# Editing a nanobody against a thioredoxin family protein

The target, a thioredoxin family protein: MKLLVFTKKDCPNCPPAKKLAKDLEKDFLVVIYDISEVDSLAEAQFYGVMSTPSLILVDEYDKEIRSWRGTTPSKEEILKYKS

The starting nanobody, numbered sequentially: QVQLVESGGGLVQAGGSLRLSCAASGRTISNYNMGWFRQAQGKEREFVATINAYGGDTYYTNSVKGRFTISRDDATNTVYLQMNSLKPEDTAIYYCAARESGLLTYNSGKPPQTYWGQGTQVTVSS

The predicted pose of the binder on its target:
């Protein structure tokens, strides 16, 4: 199970999402993308990400389990999916 | 390396339909996220629709939701875009794209490469 975290430079709402991502590295495989980079933007587009921050929880087949788009959820909300 | 060839473009009247096809070769697409992008004259290439590997999650840009349907057939190595209720604003070159479904770990691995087709023209007349 992976947590994909899409951020960008000069994103005022992204610092809480980055902090949450780091706090969750013990619980999930976390991948943080900066969509200011071309390859990270491409990944965001393939998940239909149109705003930052966005967090997408995917299974071992990269299938979306849950997403939080344009917002940062609570840690507890994400931990519900830990098995 | 995957190669992508689009077909099915053409001239159509507003309100009409087209079905685009993307034939993939070189590798099977079963572990690839597939997508359609478009570029109108004088504009940046924009996301239209994607269909991800495994389970086939789909994502659409807002202006095409309810009108366009992306699908994939991994057995024939082909991706489709069914375009209904076409509008002049849909006029563009449509590109098929492939991006390997990541086994990327955070902080490691090569960034996934995006492979592009050559494009097929869709022109919607009023």
């Amino acid at each position: 199970m992976k947590l994909l975290v899409f951020t960008k430079k000069d994103c005022p709402n992204c610092p809480p999402a980055k902090k949450l991502a780091k706090d969750l590295e013990k619980d999930f495989l976390v991948v943080i993308y900066d969509i200011s980079e071309v390859d990270s933007l491409a990944e965001a587009q393939f998940y239909g990400v149109m705003s930052t921050p966005s967090l997408i929880l995917v299974d071992e087949y990269d299938k979306e389990i849950r997403s939080w788009r344009g917002t940062t959820p609570s840690k507890e909300e994400i931990l519900k999916y830990k098995s | 390396q995957v190669q992508l060839v689009e077909s099915g473009g053409g001239l159509v009247q507003a309100g009409g339909s087209l079905r685009l096809s993307c034939a993939a070769s070189g590798r099977t697409i079963s572990n690839y996220n597939m997508g359609w992008f478009r570029q109108a004259q004088g504009k940046e290439r924009e996301f239209v629709a994607t269909i991800n590997a495994y389970g086939g999650d789909t994502y659409y840009t807002n202006s095409v939701k309810g009108r366009f349907t992306i699908s994939r057939d991994d057995a024939t190595n082909t991706v489709y875009l069914q375009m209904n209720s076409l509008k002049p604003e849909d006029t563009a070159i449509y590109y098929c794209a492939a991006r390997e479904s990541g086994l990327l770990t955070y902080n490691s691995g090569k960034p996934p490469q995006t492979y592009w087709g050559q494009g097929t023209q869709v022109t919607v007349s009023s």

Every structure and binding effect here was computed rather than measured.

## CDR3, CDR2 and the target's helix

Trial 1 made p.Ala98His and p.Arg99Asp in CDR3. So here was the deal: the variant was predicted to bind far worse than the baseline, the best design so far. Binder Ala98 had only grazed target Phe46, but binder Arg99 had salt-bridged to target Glu43, hydrogen-bonded to the backbone of target Asp39 and lain against the target's Ala42, Glu43 and Phe46. No reliable pose emerged, plausibly because a short, negative aspartate suited this acidic helix poorly.

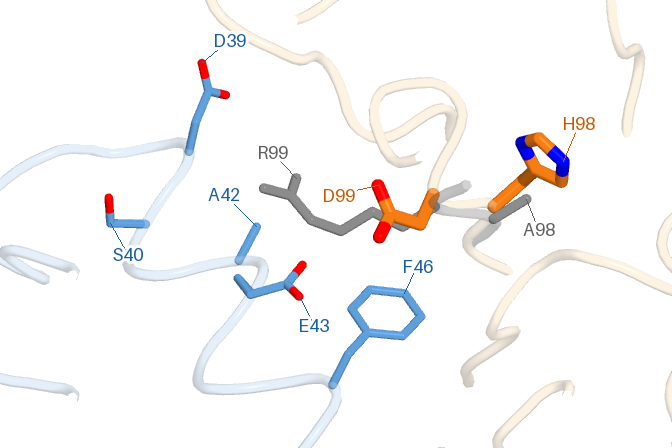
The edits p.Arg99Asp and p.Ala98His laid onto the earlier pose, with old side chains gray, new ones orange and target residues, including Asp39, Glu43 and Phe46, blue. In every panel, a dashed line is a polar contact in that particular model; some don't hold up in repeat predictions, and the text doesn't count them.

Trial 2 made p.Asn52Gln and p.Gly55Ser in CDR2. Set against the baseline, this variant was a stronger predicted binder. Both positions had only brushed the target. Now the longer glutamine hydrogen-bonded to target Tyr47 and the serine rested against target Lys63, although binder Tyr54 left target Tyr61. Either edit could have supplied the gain, and both were carried forward.

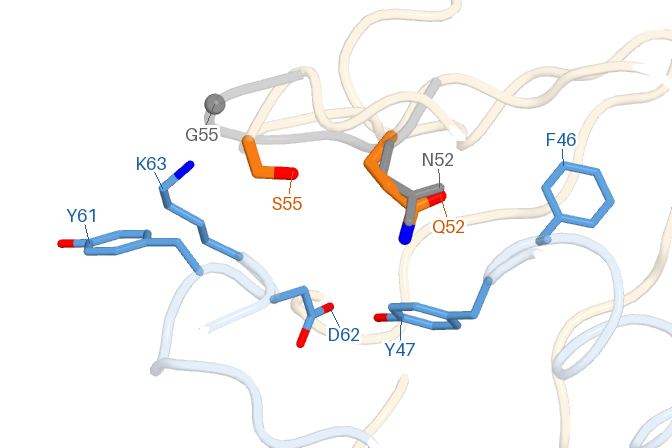
The edits p.Asn52Gln and p.Gly55Ser with target Phe46, Tyr47 and Lys63.

Trial 3 combined p.Arg99Tyr and p.Pro111Arg in CDR3. Predicted affinity stood far below the baseline's, with no dependable pose. Both original residues had contacted target Asp39. Tyrosine could not form the salt bridge to target Glu43, and an arginine elsewhere in the loop apparently did not compensate.

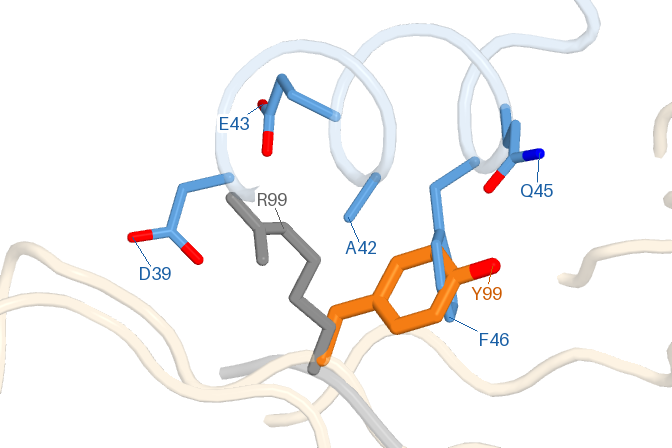
The edit p.Arg99Tyr laid onto the earlier pose, with target Asp39, Glu43 and Phe46.

Trial 4 paired p.Ala98Phe with p.Arg99Lys, and the upshot was worse predicted binding. The phenylalanine, like alanine, only skimmed target Phe46. Lysine kept the salt bridge to target Glu43 and the contact with target Phe46, but lost target Asp39 and Ala42 as the pose shifted. Positive charge alone seemed to do only part of the job of arginine, whose broad tip offered more ways to hydrogen-bond.

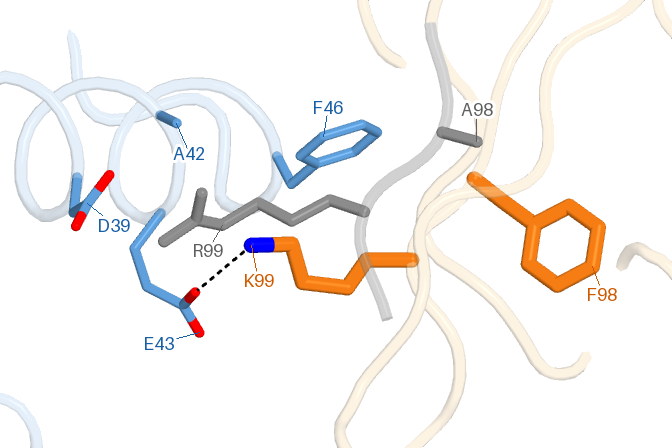
The edits p.Arg99Lys and p.Ala98Phe with target Asp39, Ala42, Glu43 and Phe46.

Trial 5 made p.Asp57Tyr in CDR2 with p.Arg99Ile and p.Tyr106Leu in CDR3. Beside the baseline, the variant was a far weaker predicted binder and could not be placed reliably. Binder Asp57 had salt-bridged to target Lys63 and hydrogen-bonded to the backbone of target Glu64, while binder Tyr106 had hardly reached target Val31. Removing two charged anchors at once was the likeliest cause.

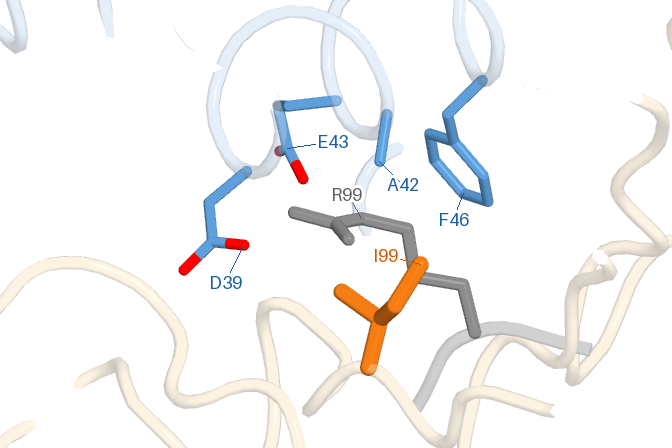
The edit p.Arg99Ile with target Asp39, Glu43 and Phe46.

## Around target Tyr47 and the Glu60 to Glu64 loop

Trial 6 introduced p.Ala97Leu and p.Leu103Phe in CDR3. Computed affinity fell far below the baseline's, without a convincing pose. Binder Ala97 had just brushed target Phe46, and binder Leu103 the target's Glu60 and Asp62. Such faint contacts did not explain the loss, though added bulk may have disturbed CDR3's shape.

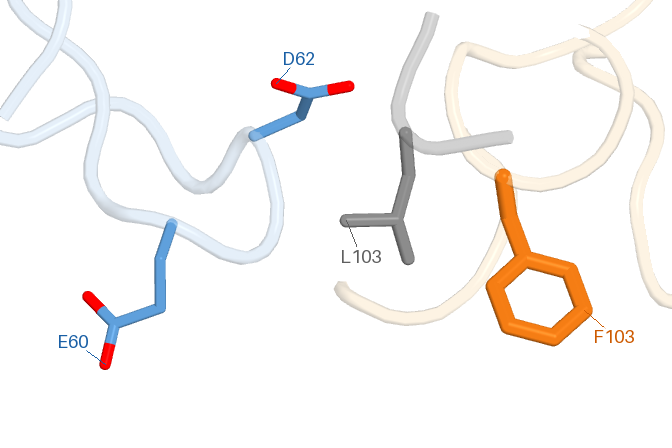
The edit p.Leu103Phe laid onto the earlier pose, with target Glu60 and Asp62.

Trial 7 made p.Gln52Met and p.Tyr59Val in CDR2. Here the story was far worse predicted binding and no settled pose. Binder Tyr59 had lain against the target's Tyr47, Gly48 and Arg69 and hydrogen-bonded to its Glu64. Valine lacked both the ring and the hydroxyl, and methionine was a poor substitute for glutamine in the hydrogen bond to target Tyr47. Either loss could have mattered.

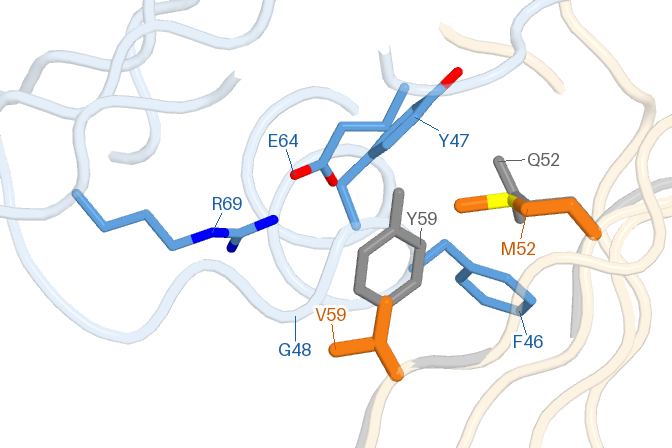
The edits p.Tyr59Val and p.Gln52Met laid onto the earlier pose, with target Tyr47, Glu64 and Arg69.

Trial 8 joined p.Ser55Asp to p.Leu103Tyr. Compared with the baseline, this was a far weaker modelled binder. Binder Ser55 had rested on target Lys63, so aspartate might have paired with that lysine, yet no trustworthy pose appeared. The target's nearby Asp62 and Glu64 may have repelled it, or a ring may again have fitted poorly at binder position 103.

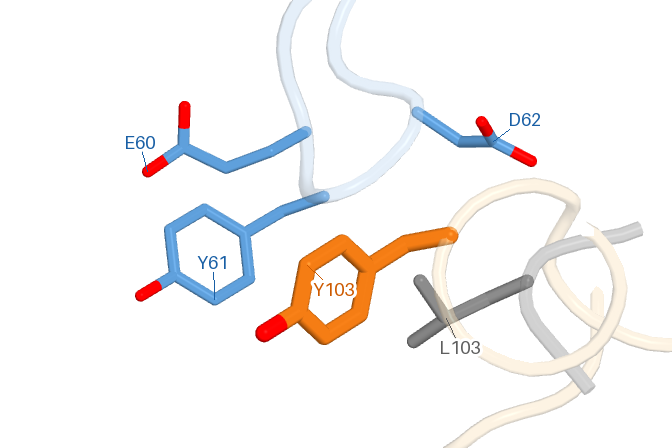
The edit p.Leu103Tyr with target Glu60, Tyr61 and Asp62.

Trial 9 tried p.Gln52Ile and p.Arg99Tyr. Expected affinity stood far below the baseline's, and the pose was uncertain. The edits removed the amide that had bonded to target Tyr47 and the charge that had paired with target Glu43, probably loosening both CDR2 and CDR3.

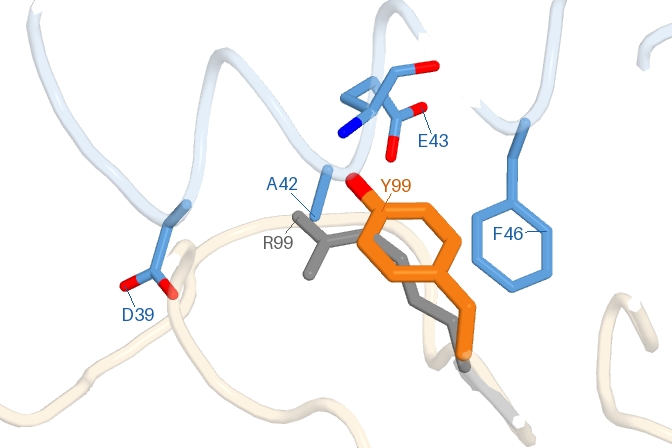
The edit p.Arg99Tyr laid onto the earlier pose, with target Asp39, Ala42, Glu43 and Phe46.

Trial 10 combined p.Tyr59Met and p.Arg99Tyr. The verdict was far worse predicted binding, again with no reliable placement. Besides giving up arginine's grip on the target helix, the variant traded the flat ring against target Tyr47 and Gly48 for a flexible chain. The two costs could not be separated.

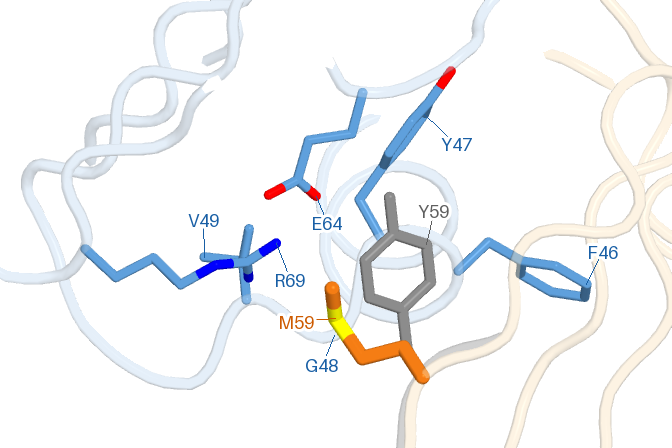
The edit p.Tyr59Met laid onto the earlier pose, with target Tyr47, Gly48 and Glu64.

Trial 11 made p.Asp57Ser and p.Tyr106Phe. Set against the baseline, the variant was a weaker predicted binder. Serine only grazed target Lys63, losing both that salt bridge and the hydrogen bond to target Glu64, and the phenylalanine found no lasting contact. Binder Gln52 gained a hydrogen bond to the backbone of target Phe46 and binder Leu103 settled on target Tyr61, but these apparently did not make up for the aspartate.

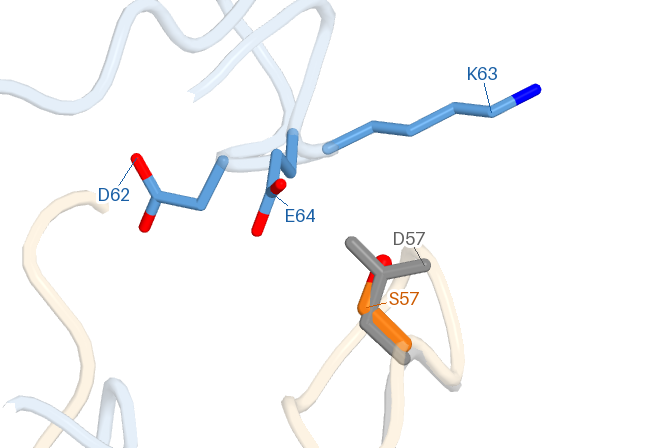
The edit p.Asp57Ser with target Asp62, Lys63 and Glu64.

Trial 12 brought together p.Ser55Asn, p.Tyr59Phe and p.Tyr106Arg. Modelled affinity lay far below the baseline's, with no clear pose. Phenylalanine kept the ring but dropped the hydroxyl, hinting that the hydrogen bond to target Glu64 mattered. A larger residue against target Lys63 or a new charge near target Val31 could also have been responsible.

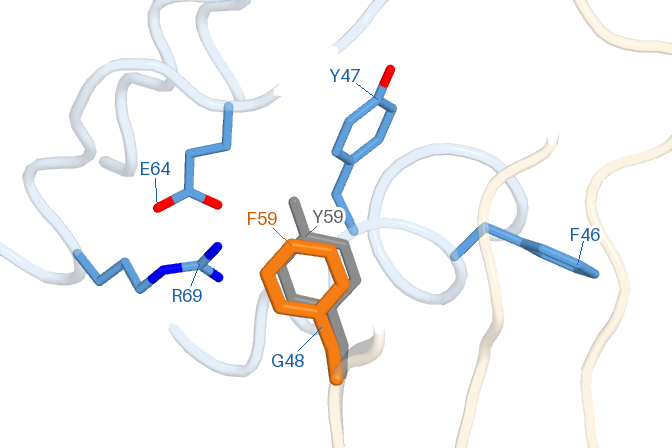
The edit p.Tyr59Phe laid onto the earlier pose, with target Tyr47, Glu64 and Arg69.

Trial 13 made p.Gly35Pro in CDR1 and p.Asp57Val in CDR2. The deal with this variant was far worse predicted binding, in a different pose. The glycine had skimmed target Phe46, whereas proline sat against target Ala42. Valine lay on target Phe46 instead of holding the target's Lys63 and Glu64. The lost charge, proline's rigid backbone or both may have displaced the binder.

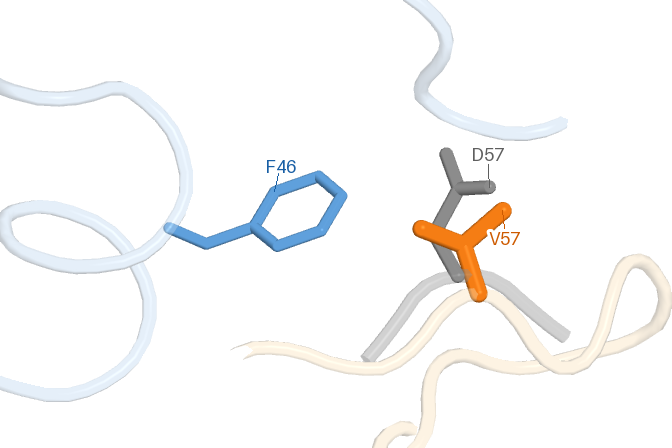
The edit p.Asp57Val with target Phe46, the old binder laid onto the new pose.

## The CDR3 rim and neighbouring CDR2 contacts

Trial 14 introduced p.Leu103Met and p.Pro112Asp in CDR3. Next to the baseline, this was a far weaker computed binder. Methionine made no persistent contact. Binder Pro112 had brushed the target's acidic Asp39 and Glu43, an unwelcoming place for aspartate. In a shifted pose, the aspartate salt-bridged to target Arg69 and made a backbone hydrogen bond to target Glu64, bringing like charges close. The binder's Phe37, Phe47 and Thr50 lost interactions with the target's Gln45, Gly48 and Phe46 respectively, which probably outweighed the new bonds.

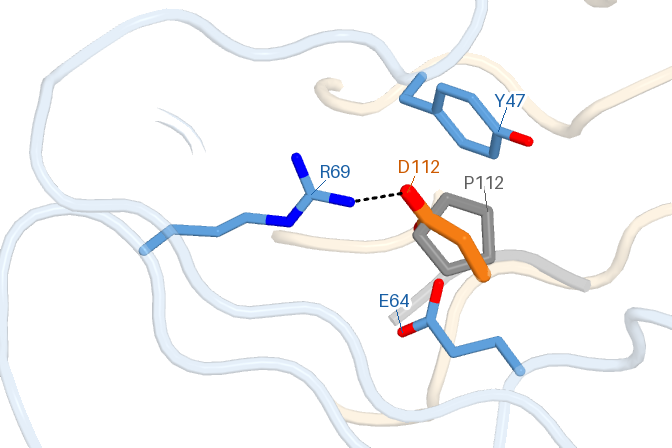
The edit p.Pro112Asp with target Tyr47, Glu64 and Arg69, the old binder laid onto the new pose.

Trial 15 made p.Leu104Val and p.Pro111Leu in CDR3. Predicted affinity stood above the baseline's, and both edits were kept. Binder position 104 had no stable contact before or after. At binder position 111, proline had touched only target Asp39, while leucine also reached the target's Tyr33 and Ser40. That wider packing was a plausible, though not isolated, cause. The binder's Gln52 and Leu103 also gained the contacts seen in trial 11.

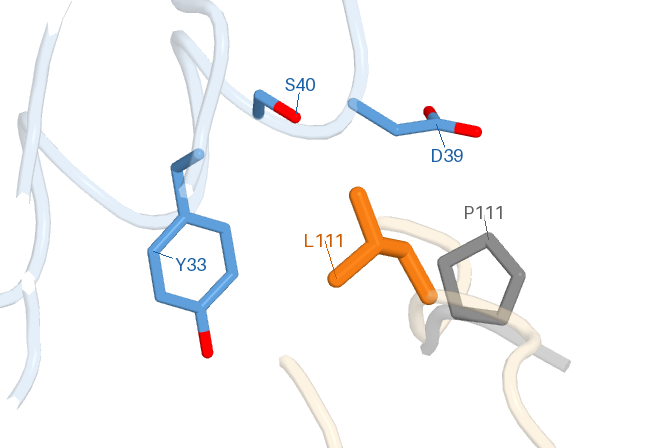
The edit p.Pro111Leu with target Tyr33, Asp39 and Ser40.

Trial 16 combined p.Ser55Phe, p.Tyr59Val and p.Tyr106Leu. It came down to far worse predicted binding and no credible pose. The edits put bulk where serine had met target Lys63, removed a ring that had rested on target Leu29, and again stripped out the tyrosine bonded to target Glu64. Any of these could have contributed.

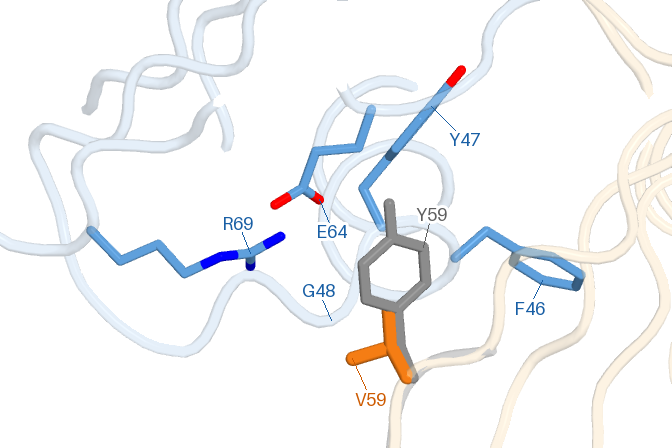
The edit p.Tyr59Val laid onto the earlier pose, with target Tyr47, Gly48, Glu64 and Arg69.

Trial 17 made p.Gly102Lys, p.Lys110Arg and p.Gln113Glu in CDR3. Set against the baseline, the variant was a stronger predicted binder, and all three edits stayed. The glycine had hardly touched target Asp62, whereas lysine lay against target Glu43. Binder positions 110 and 113 had no lasting target contact either way. Binder Arg99 gained a salt bridge to target Asp39 and packing against target Glu43, while binder Tyr106 left target Leu29 and binder Leu111 left the target's Tyr33 and Ser40. More positive charge beside the acidic helix may have helped, though no edit was tested alone.

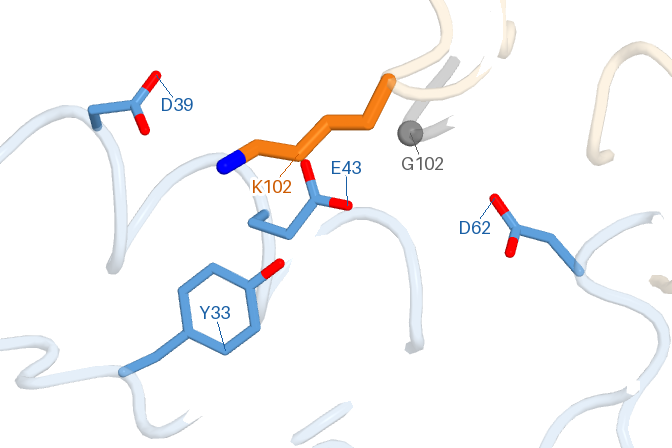
The edit p.Gly102Lys with target Asp39, Glu43 and Asp62.

## The whole interface

The best design came from trial 17 and was predicted to bind far better than the start. It carried p.Asn52Gln, p.Gly55Ser, p.Gly102Lys, p.Leu104Val, p.Lys110Arg, p.Pro111Leu and p.Gln113Glu.

Its sequence: QVQLVESGGGLVQAGGSLRLSCAASGRTISNYNMGWFRQAQGKEREFVATIQAYSGDTYYTNSVKGRFTISRDDATNTVYLQMNSLKPEDTAIYYCAARESKLVTYNSGRLPETYWGQGTQVTVSS

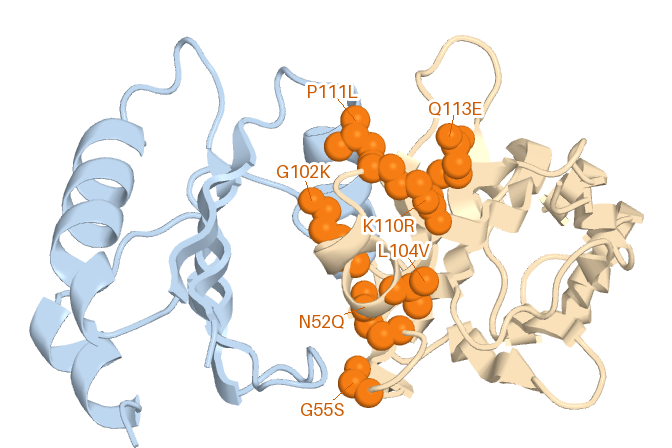
The final complex, with the target pale blue, the binder pale orange and side chains that differ from the start as orange spheres.

The predictions favored a binder that surrounded target Phe46 and its neighbours with Asn33, Phe37, Phe47 and Thr50, none of which was edited, and matched the charges on either side. Against the acidic helix, they favored arginine at binder position 99, with lysine at 102 and leucine at 111 as likely helpers. Toward the target's Tyr47, Lys63 and Glu64, they favored a polar CDR2: a long amide at 52, a small serine at 55, aspartate at 57 and tyrosine at 59.

Because edits always came in groups, the cautions remained inferences. The predictions went against replacing the binder's Arg99, Asp57 or Tyr59, even with close relatives, and against an aromatic ring at binder position 103 or a new acid facing the target's Asp39 and Glu43.